# Fitting a minibinder to a phage head closure protein

How do you get a small protein to hold on to a surface that mixes positive charges, exposed backbone and a little hydrophobic area? Water already serves the polar groups well, so a binder has to replace the hydrogen bonds it displaces while also fitting around the nonpolar side chains. That is the problem at our site on the phage head closure protein from Methylophilus sp.

Here is the target: MGIPAGSLNQRVSILHNVEAGQDSFGAQQTDWQVLTTIWANVLFKNGSQMMNANREQSDLVASVRVRLNKNIKSDMRLQYRNDVYDIHSIFPSQDRSYMDIVIKTINPETEA

And here is our starting binder, 79 residues long: PVYVKEEKIDGYIARVYVYRDPKTGRYSVEVEYRGKTYPAENLDDLNKILFKLAKDLSDDELNAIVDLAGDAIEEAKNQ

Here is the predicted structure of the unmutated complex.
């Protein structure tokens, strides 16, 4: 979904999973740490945009436009205000000076 | 300028001058880094100008410059 050029006037943090080792039973410990905090344009999807994205994307919540940053990967998370989201996909913009980060709600069973 | 912010990026001083147009209330910036100056109407404009004119800077430098300019604009609005 293309998003009109907006102002980079909102602040988001990108979190990456730092492996904190394993417990004595081999269970993986995870630690989500801030990789970077950046200026962004956050657009929450409405019902029309969800319909255009074709069913079964009900957990998608927003598109976040940021300056192109190759350190941000789709296995990371995005924090906006007090809420944390999974990254669903990342698309470079047409002119490659921006990228759009599509975020979704976190499945509670996978947070551990 | 109504506000000035500087930061060391990659060992060099980056300096952002923030201007406010008294008639429109819009904030603009001028970024000085490594001997070059980049005037811009806002952060979107700055990103496009840097993408066009600062191709020799690293992605980390460019991201830091945009971040500094965004902080400077926000601080200017809140002073």
């Amino acid at each position: 979904m293309g998003i009109p050029a907006g102002s980079l006037n909102q602040r988001v943090s990108i979190l990456h999973n730092v492996e904190a080792g394993q417990d004595s039973f081999g269970a993986q410990q995870t630690d989500w740490q801030v990789l970077t905090t950046i200026w962004a344009n956050v657009l929450f999807k409405n019902g029309s945009q969800m319909m255009n994205a074709n069913r079964e994307q009900s957990d998608l919540v927003a598109s976040v436009r940021v300056r192109l940053n190759k350190n941000i990967k789709s296995d990371m998370r995005l924090q906006y205000r007090n809420d944390v989201y999974d990254i669903h996909s990342i698309f470079p913009s047409q002119d490659r000076s921006y990228m759009d980060i599509v975020i979704k709600t976190i499945n509670p069973e996978t947070e551990a | 300028p109504v506000y000035v912010k500087e930061e060391k990026i990659d060992g060099y001083i980056a300096r952002v001058y923030v201007y406010r147009d008294p008639k429109t209330g819009r904030y603009s910036v001028e970024v000085e880094y490594r001997g070059k100056t980049y005037p811009a109407e806002n952060l979107d404009d700055l990103n496009k100008i840097l993408f066009k004119l600062a191709k020799d800077l690293s992605d980390d430098e460019l991201n830091a410059i945009v971040d500094l300019a965004g902080d400077a604009i926000e601080e200017a609005k809140n002073q």

Every structure and verdict you will meet comes from computed predictions of the interface, with no affinity ever measured.

The binder presents two helices. On helix 1, L43 rests against target L8 and W39, D44 hydrogen-bonds to target S7 and Y98, and N47 links target R67 to the backbone of target S97. On helix 2, L62 lies against target R67, while acidic side chains pair with target R11 and K70. Each mutant is built from the best design so far, which I'll call the working design, and compared with it. Swaps always refer to the binder.

## D67→W

The binder with D67→W is predicted to underperform the working design by a wide margin. Binder D67, on helix 2, forms a salt bridge with target R11, and its backbone hydrogen-bonds to target W39. With tryptophan there, the binder cannot be placed reliably, so we have no new contacts to read. A plausible inference is that the large ring is too bulky for this spot. We keep the starting design.

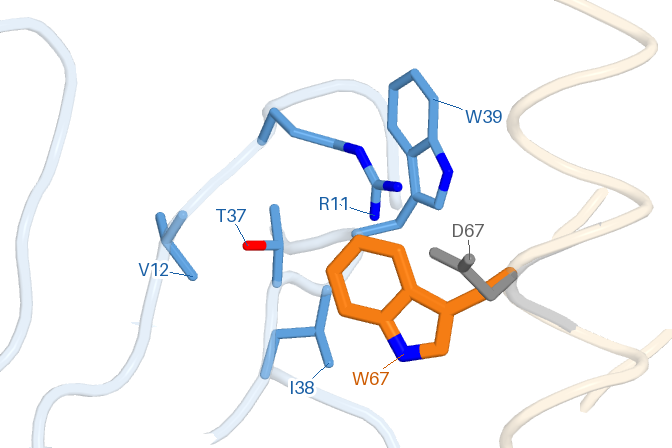
D67→W laid onto the earlier pose near target R11, T37 and W39, with the old side chain gray, the new one orange and target residues blue. These views use one predicted model apiece and draw its polar contacts as dashes; the text counts only contacts that most of the models share.

## L43→K, F51→L and D71→L

Introduced together, L43→K, F51→L and D71→L are a major setback for predicted binding. Lysine brings a charge to where leucine meets target L8 and W39. Position 51 gives up the ring lying against target R96 and S97, and position 71 gives up the carboxylate that bonds to target R11 and W39. No trustworthy arrangement emerges, and we cannot tell which swap is responsible.

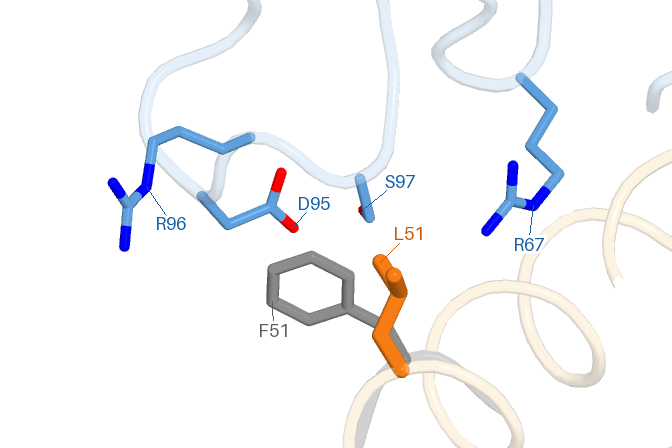
F51→L overlaid on the earlier pose, beside target R67, D95, R96 and S97.

## D71→F

The D71→F mutant is expected to bind far more weakly than the working design. This time position 71, on helix 2, changes alone. Aspartate makes a salt bridge with target R11 and a hydrogen bond with target W39, and phenylalanine can do neither. The new complex is too uncertain to interpret, but the result suggests that this position needs a polar partner for those residues.

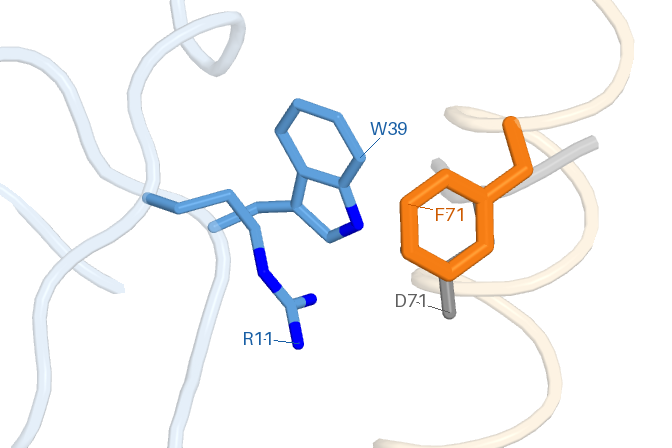
D71→F with target R11 and W39.

## N47→Y, F51→L and D67→N

We compare the mutant carrying N47→Y, F51→L and D67→N with the working design, and its computed binding is judged far worse. Tyrosine replaces the compact amide between target R67 and S97, leucine changes the surface offered to target R96 and S97, and asparagine removes the charge facing target R11. Without a dependable model of the complex, the loss belongs to the whole set.

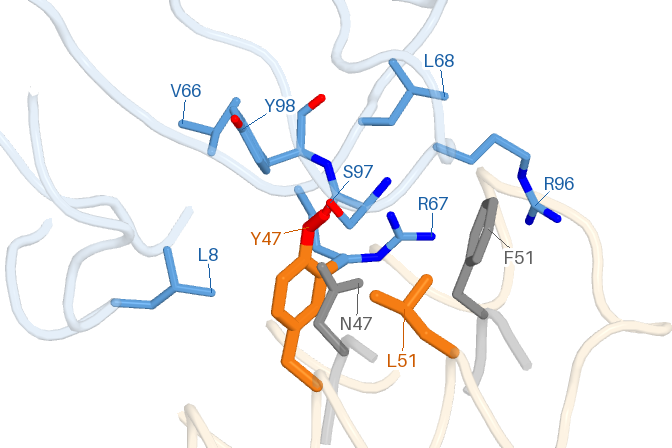
N47→Y and F51→L near target R67, R96, S97 and Y98.

## N47→Y, D67→Q and G70→V

In the modelled complex, N47→Y, D67→Q and G70→V make a strongly affinity-reducing combination. Each enlarges a side chain: at 47 beside target R67 and S97, at 67 beside target R11, and at 70, where glycine only grazes target W39. Crowding is a reasonable guess, although the binder finds no convincing position in which to check it.

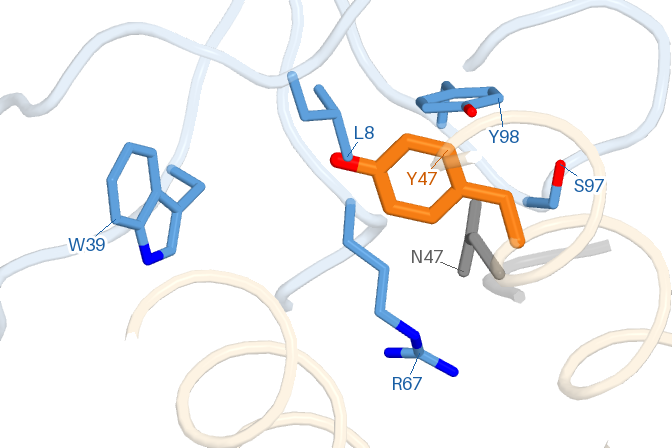
N47→Y superimposed on the earlier pose, among target L8, W39, R67, S97 and Y98.

## N47→E

N47→E seems to hurt predicted binding badly. You might expect a glutamate to welcome nearby target R67. But the asparagine on helix 1 also fits against target Y98 and hydrogen-bonds to the backbone of target S97. Glutamate is longer and lacks the amide's hydrogen-bond donor, so it may be unable to do the same job. That remains an inference, because the mutant's placement is unresolved.

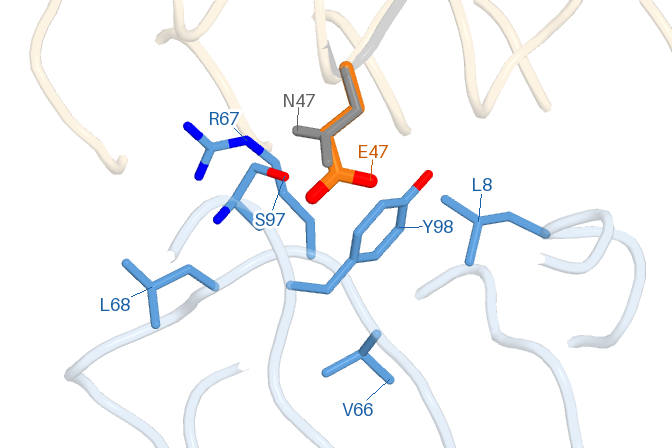
N47→E laid onto the earlier pose, near target R67, S97 and Y98.

## D59→E, G70→Q and E74→N

The binder with D59→E, G70→Q and E74→N falls far short of the working design in predicted binding. Along helix 2, D59 pairs with target K70, G70 skims target W39, and E74 leans against that same tryptophan. The swaps lengthen the first two and shorten the third, which could disturb the fit around the ring. No reliable complex is available to separate their effects.

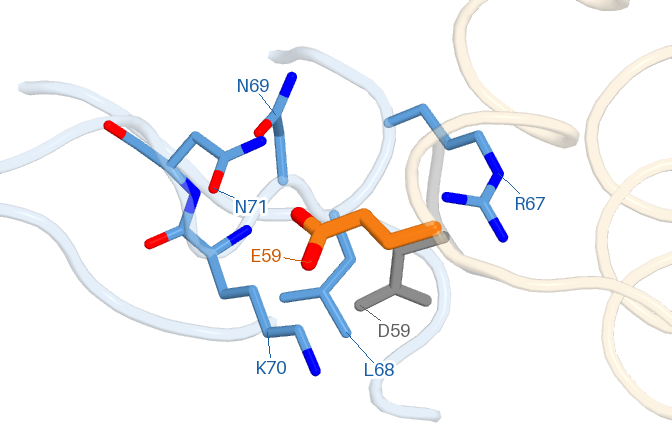
D59→E overlaid on the earlier pose, beside target R67, N69, K70 and N71.

## D45→E, K48→R and F51→V

Introduced into this binder, D45→E, K48→R and F51→V are a large improvement for predicted binding. All sit on helix 1. Position 45 has no lasting target contact before or after. Binder K48 brushes target D95 and Y98, whereas arginine brushes only Y98. Valine at 51 keeps phenylalanine's contact with target S97 but leaves R96, and binder N47 stops resting against target Y98.

These contacts don't explain the gain, and no single swap can take the credit. All three enter the working design.

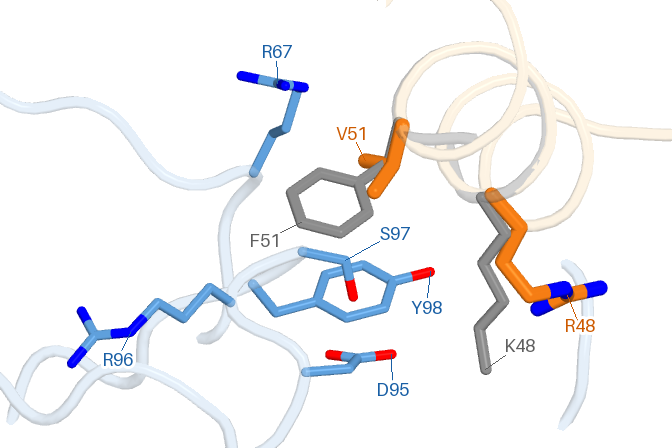
F51→V and K48→R with target D95, R96, S97 and Y98.

## D44→R, N47→H and D59→Q

The mutant with D44→R, N47→H and D59→Q is expected to show much weaker binding than our new working design. Beforehand, binder D44 hydrogen-bonds to target Y98, N47 bridges target R67 and S97, and D59 pairs with target K70. Afterward, the binder has no credible placement. Removing acids and adding arginine may suit this basic site poorly, though the ring at 47 could also be responsible.

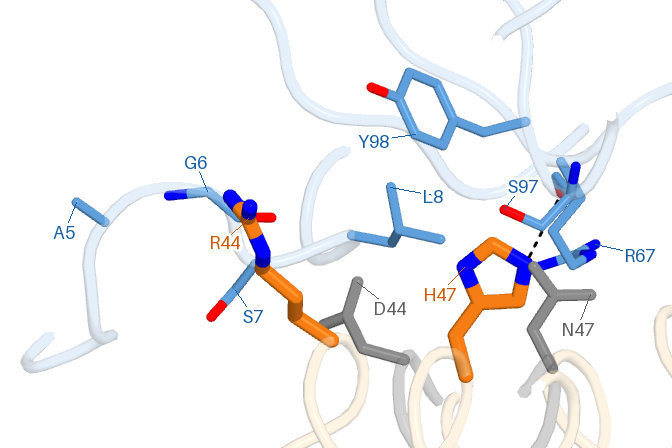
D44→R and N47→H near target S7, L8, R67, S97 and Y98.

## I49→S and L53→Y

Set against the working design, the mutant with I49→S and L53→Y is judged better in computed binding. Neither helix 1 position holds a persistent contact with the target, before or after, so the interface offers no explanation. An indirect effect on how the binder holds its helices is possible. We carry both swaps forward.

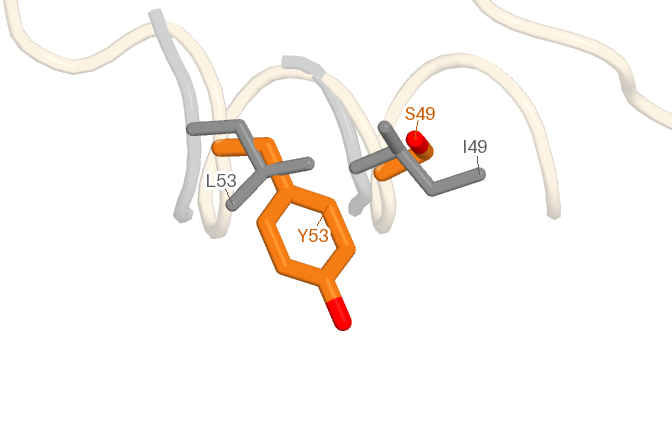
I49→S and L53→Y, with no target residue close enough to be drawn.

## N47→D and D67→N

For the modelled complex, N47→D with D67→N is a sharply affinity-reducing change. Aspartate at 47 stays against target R67 and makes a salt bridge with it, but the hydrogen bond to the target S97 backbone disappears. Binder D59, which pairs with target R67 in the current working design, loses that pairing. Meanwhile, position 67 trades its salt bridge with target R11 for a hydrogen bond to the target T37 backbone and contact with target I38. This mutant alone cannot tell us which trade is costly, and we keep neither swap here.

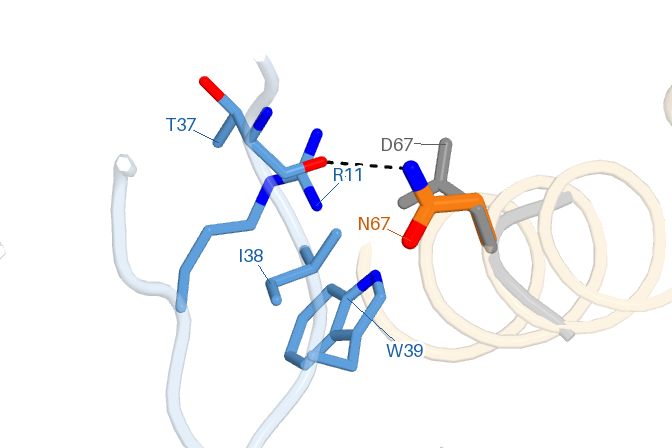
D67→N with target R11, T37, I38 and W39.

## D44→E and V66→I

D44→E with V66→I appears to hurt predicted binding. Binder D44 hydrogen-bonds to the target S7 side chain and the backbone of target S7 and L8. Glutamate retains those bonds, adds one to the target G6 backbone, and lies against target A5, G6 and L8. Position 66, on helix 2, only skims target W39 and R67 with either side chain. The added contacts don't account for the loss, which is a good warning against judging an interface by how busy it looks.

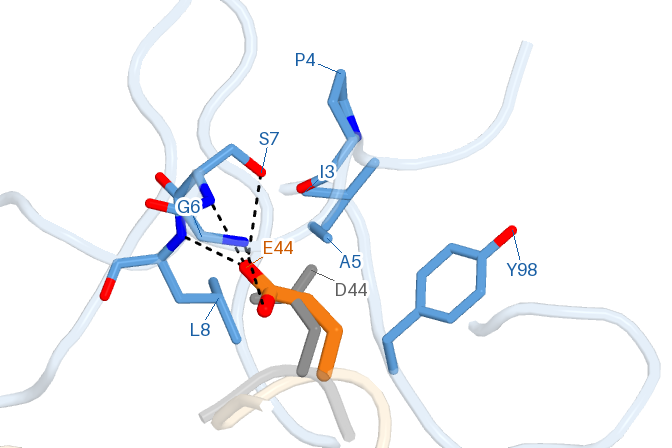
D44→E beside target A5, G6, S7 and L8.

## L62→Q

The binder with L62→Q is predicted to underperform the working design. Leucine on helix 2 lies against target R67, and glutamine preserves that contact while adding a hydrogen bond. Elsewhere, binder N42 gains a hydrogen bond to the target P4 backbone, and the backbone of binder D67 gains one to target W39.

However, binder D59 loses its salt bridge with target R67, while binder D60 and N63 lose their hydrogen bonds to target N71 and the L68 backbone. Leucine may support this neighboring network better than a polar side chain does, and it stays.

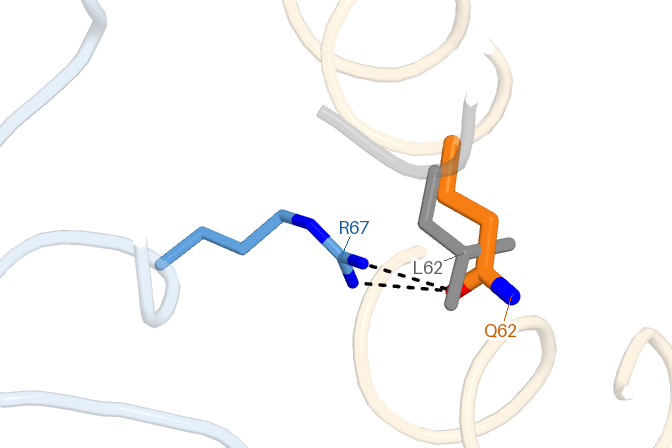
L62→Q next to target R67.

## D67→N

Introduced on its own, D67→N is an improvement for predicted binding. The salt bridge with target R11 gives way to a hydrogen bond with the backbone of target T37, on a strand. Asparagine is about the size of aspartate but can donate a hydrogen bond, which probably suits that backbone. It joins the working design.

Now recall that the same swap, on the same background, fares far worse when paired with N47→D. That comparison points to N47→D as the damaging partner.

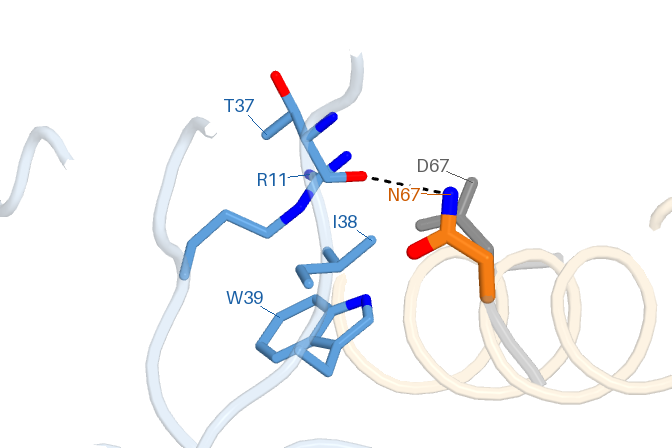
D67→N among target R11, T37, I38 and W39.

## E41→A and L43→I

The mutant with E41→A and L43→I is expected to bind about on par with the working design. Position 41, in a binder loop, has no regular target contact either way. At 43, isoleucine meets target L8 and W39 as leucine does, suggesting that this patch accepts either hydrophobic shape. With no clear gain, the working design stays as it is.

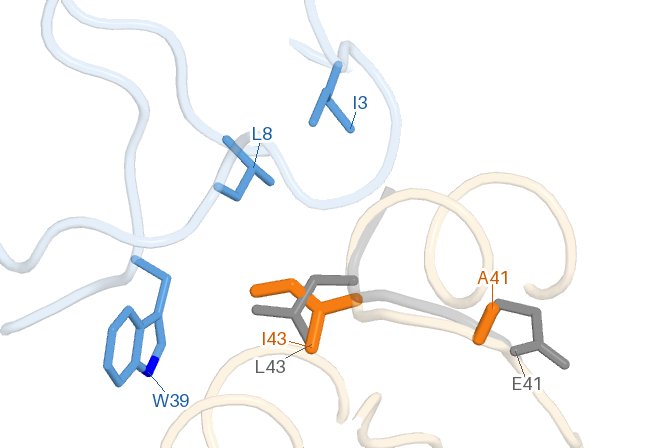
L43→I and E41→A with target I3, L8 and W39.

## L62→R

We weigh L62→R against the working design, and its computed binding is judged far worse. A positive side chain replaces the leucine resting on target R67, and the complex can no longer be modelled with confidence. Charge repulsion is a likely contributor. Together with the glutamine result, this suggests a preference for a nonpolar surface against the target arginine.

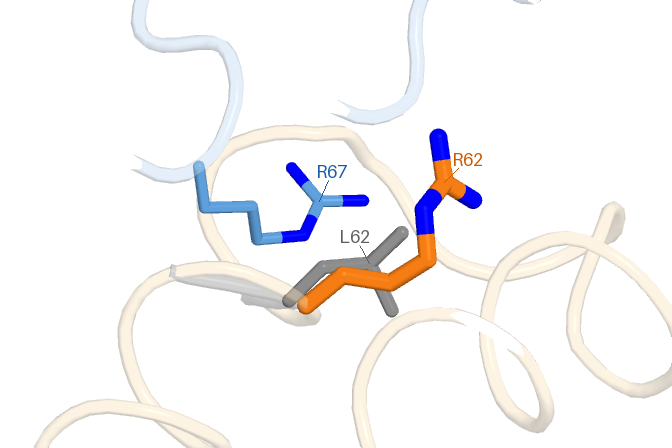
L62→R beside target R67.

## D60→Y, L62→Q and N63→H

For the binder on its target, D60→Y, L62→Q and N63→H are predicted to reduce affinity greatly. Tyrosine at 60 loses the hydrogen bond to target N71 and finds no stable replacement. Glutamine at 62 again touches and hydrogen-bonds to target R67. Histidine at 63 lies against target R67 and N69 but lacks asparagine's bond to the target L68 backbone. Over on helix 1, binder D44 also loses bonds to target S7 and the L8 backbone. The disturbance seems to spread across the interface, and we keep none of these swaps.

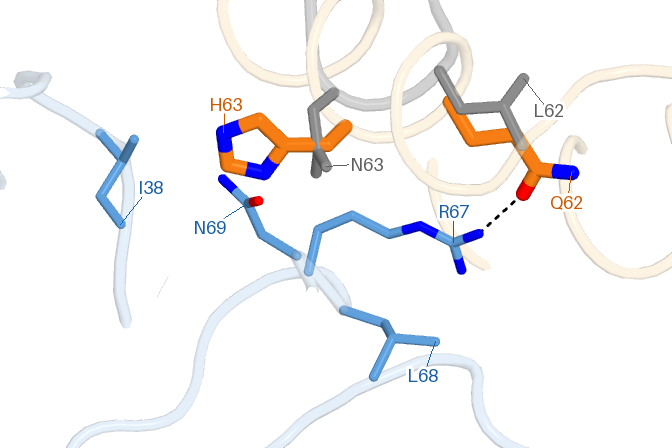
N63→H and L62→Q near target I38, R67, L68 and N69.

## What this target wants from a binder

The best design overall carries D45→E, K48→R, I49→S, F51→V, L53→Y and D67→N. Its predicted binding is far better than that of the starting design, and its interface is modelled with confidence.

Here is its sequence: PVYVKEEKIDGYIARVYVYRDPKTGRYSVEVEYRGKTYPAENLDELNRSLVKYAKDLSDDELNAIVNLAGDAIEEAKNQ

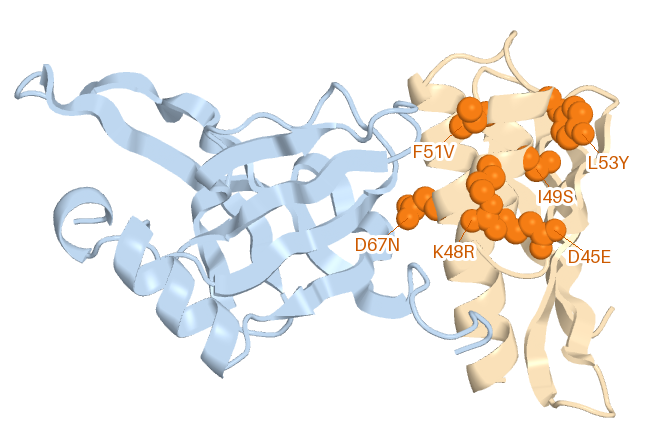
The whole final complex, with the target pale blue, the binder pale orange and side chains that differ from the start as orange spheres.

On helix 1, the predictions favor leucine or isoleucine at 43, against target L8 and W39. They favor keeping aspartate at 44 for the target loop at S7 and L8, and asparagine at 47 to link target R67 with the S97 backbone. Valine at 51 touches target S97, although its support, like that for the swaps at 45, 48, 49 and 53, comes only from combined changes.

On helix 2, they favor leucine at 62 against target R67, asparagine at 67 for the target T37 backbone, and aspartate at 71 for target R11 and W39. Binder D59, D60 and N63 supply short polar partners for the target loop running from R67 to N71, and binder E74 rests on target W39. None of those four positions is tested alone.

The predictions argue against an acid at 47, a polar or positive side chain at 62, and an aromatic ring at 67 or 71. What they favor overall is compact polar side chains that meet the target's backbone and arginines, with modest hydrophobic ones beside them.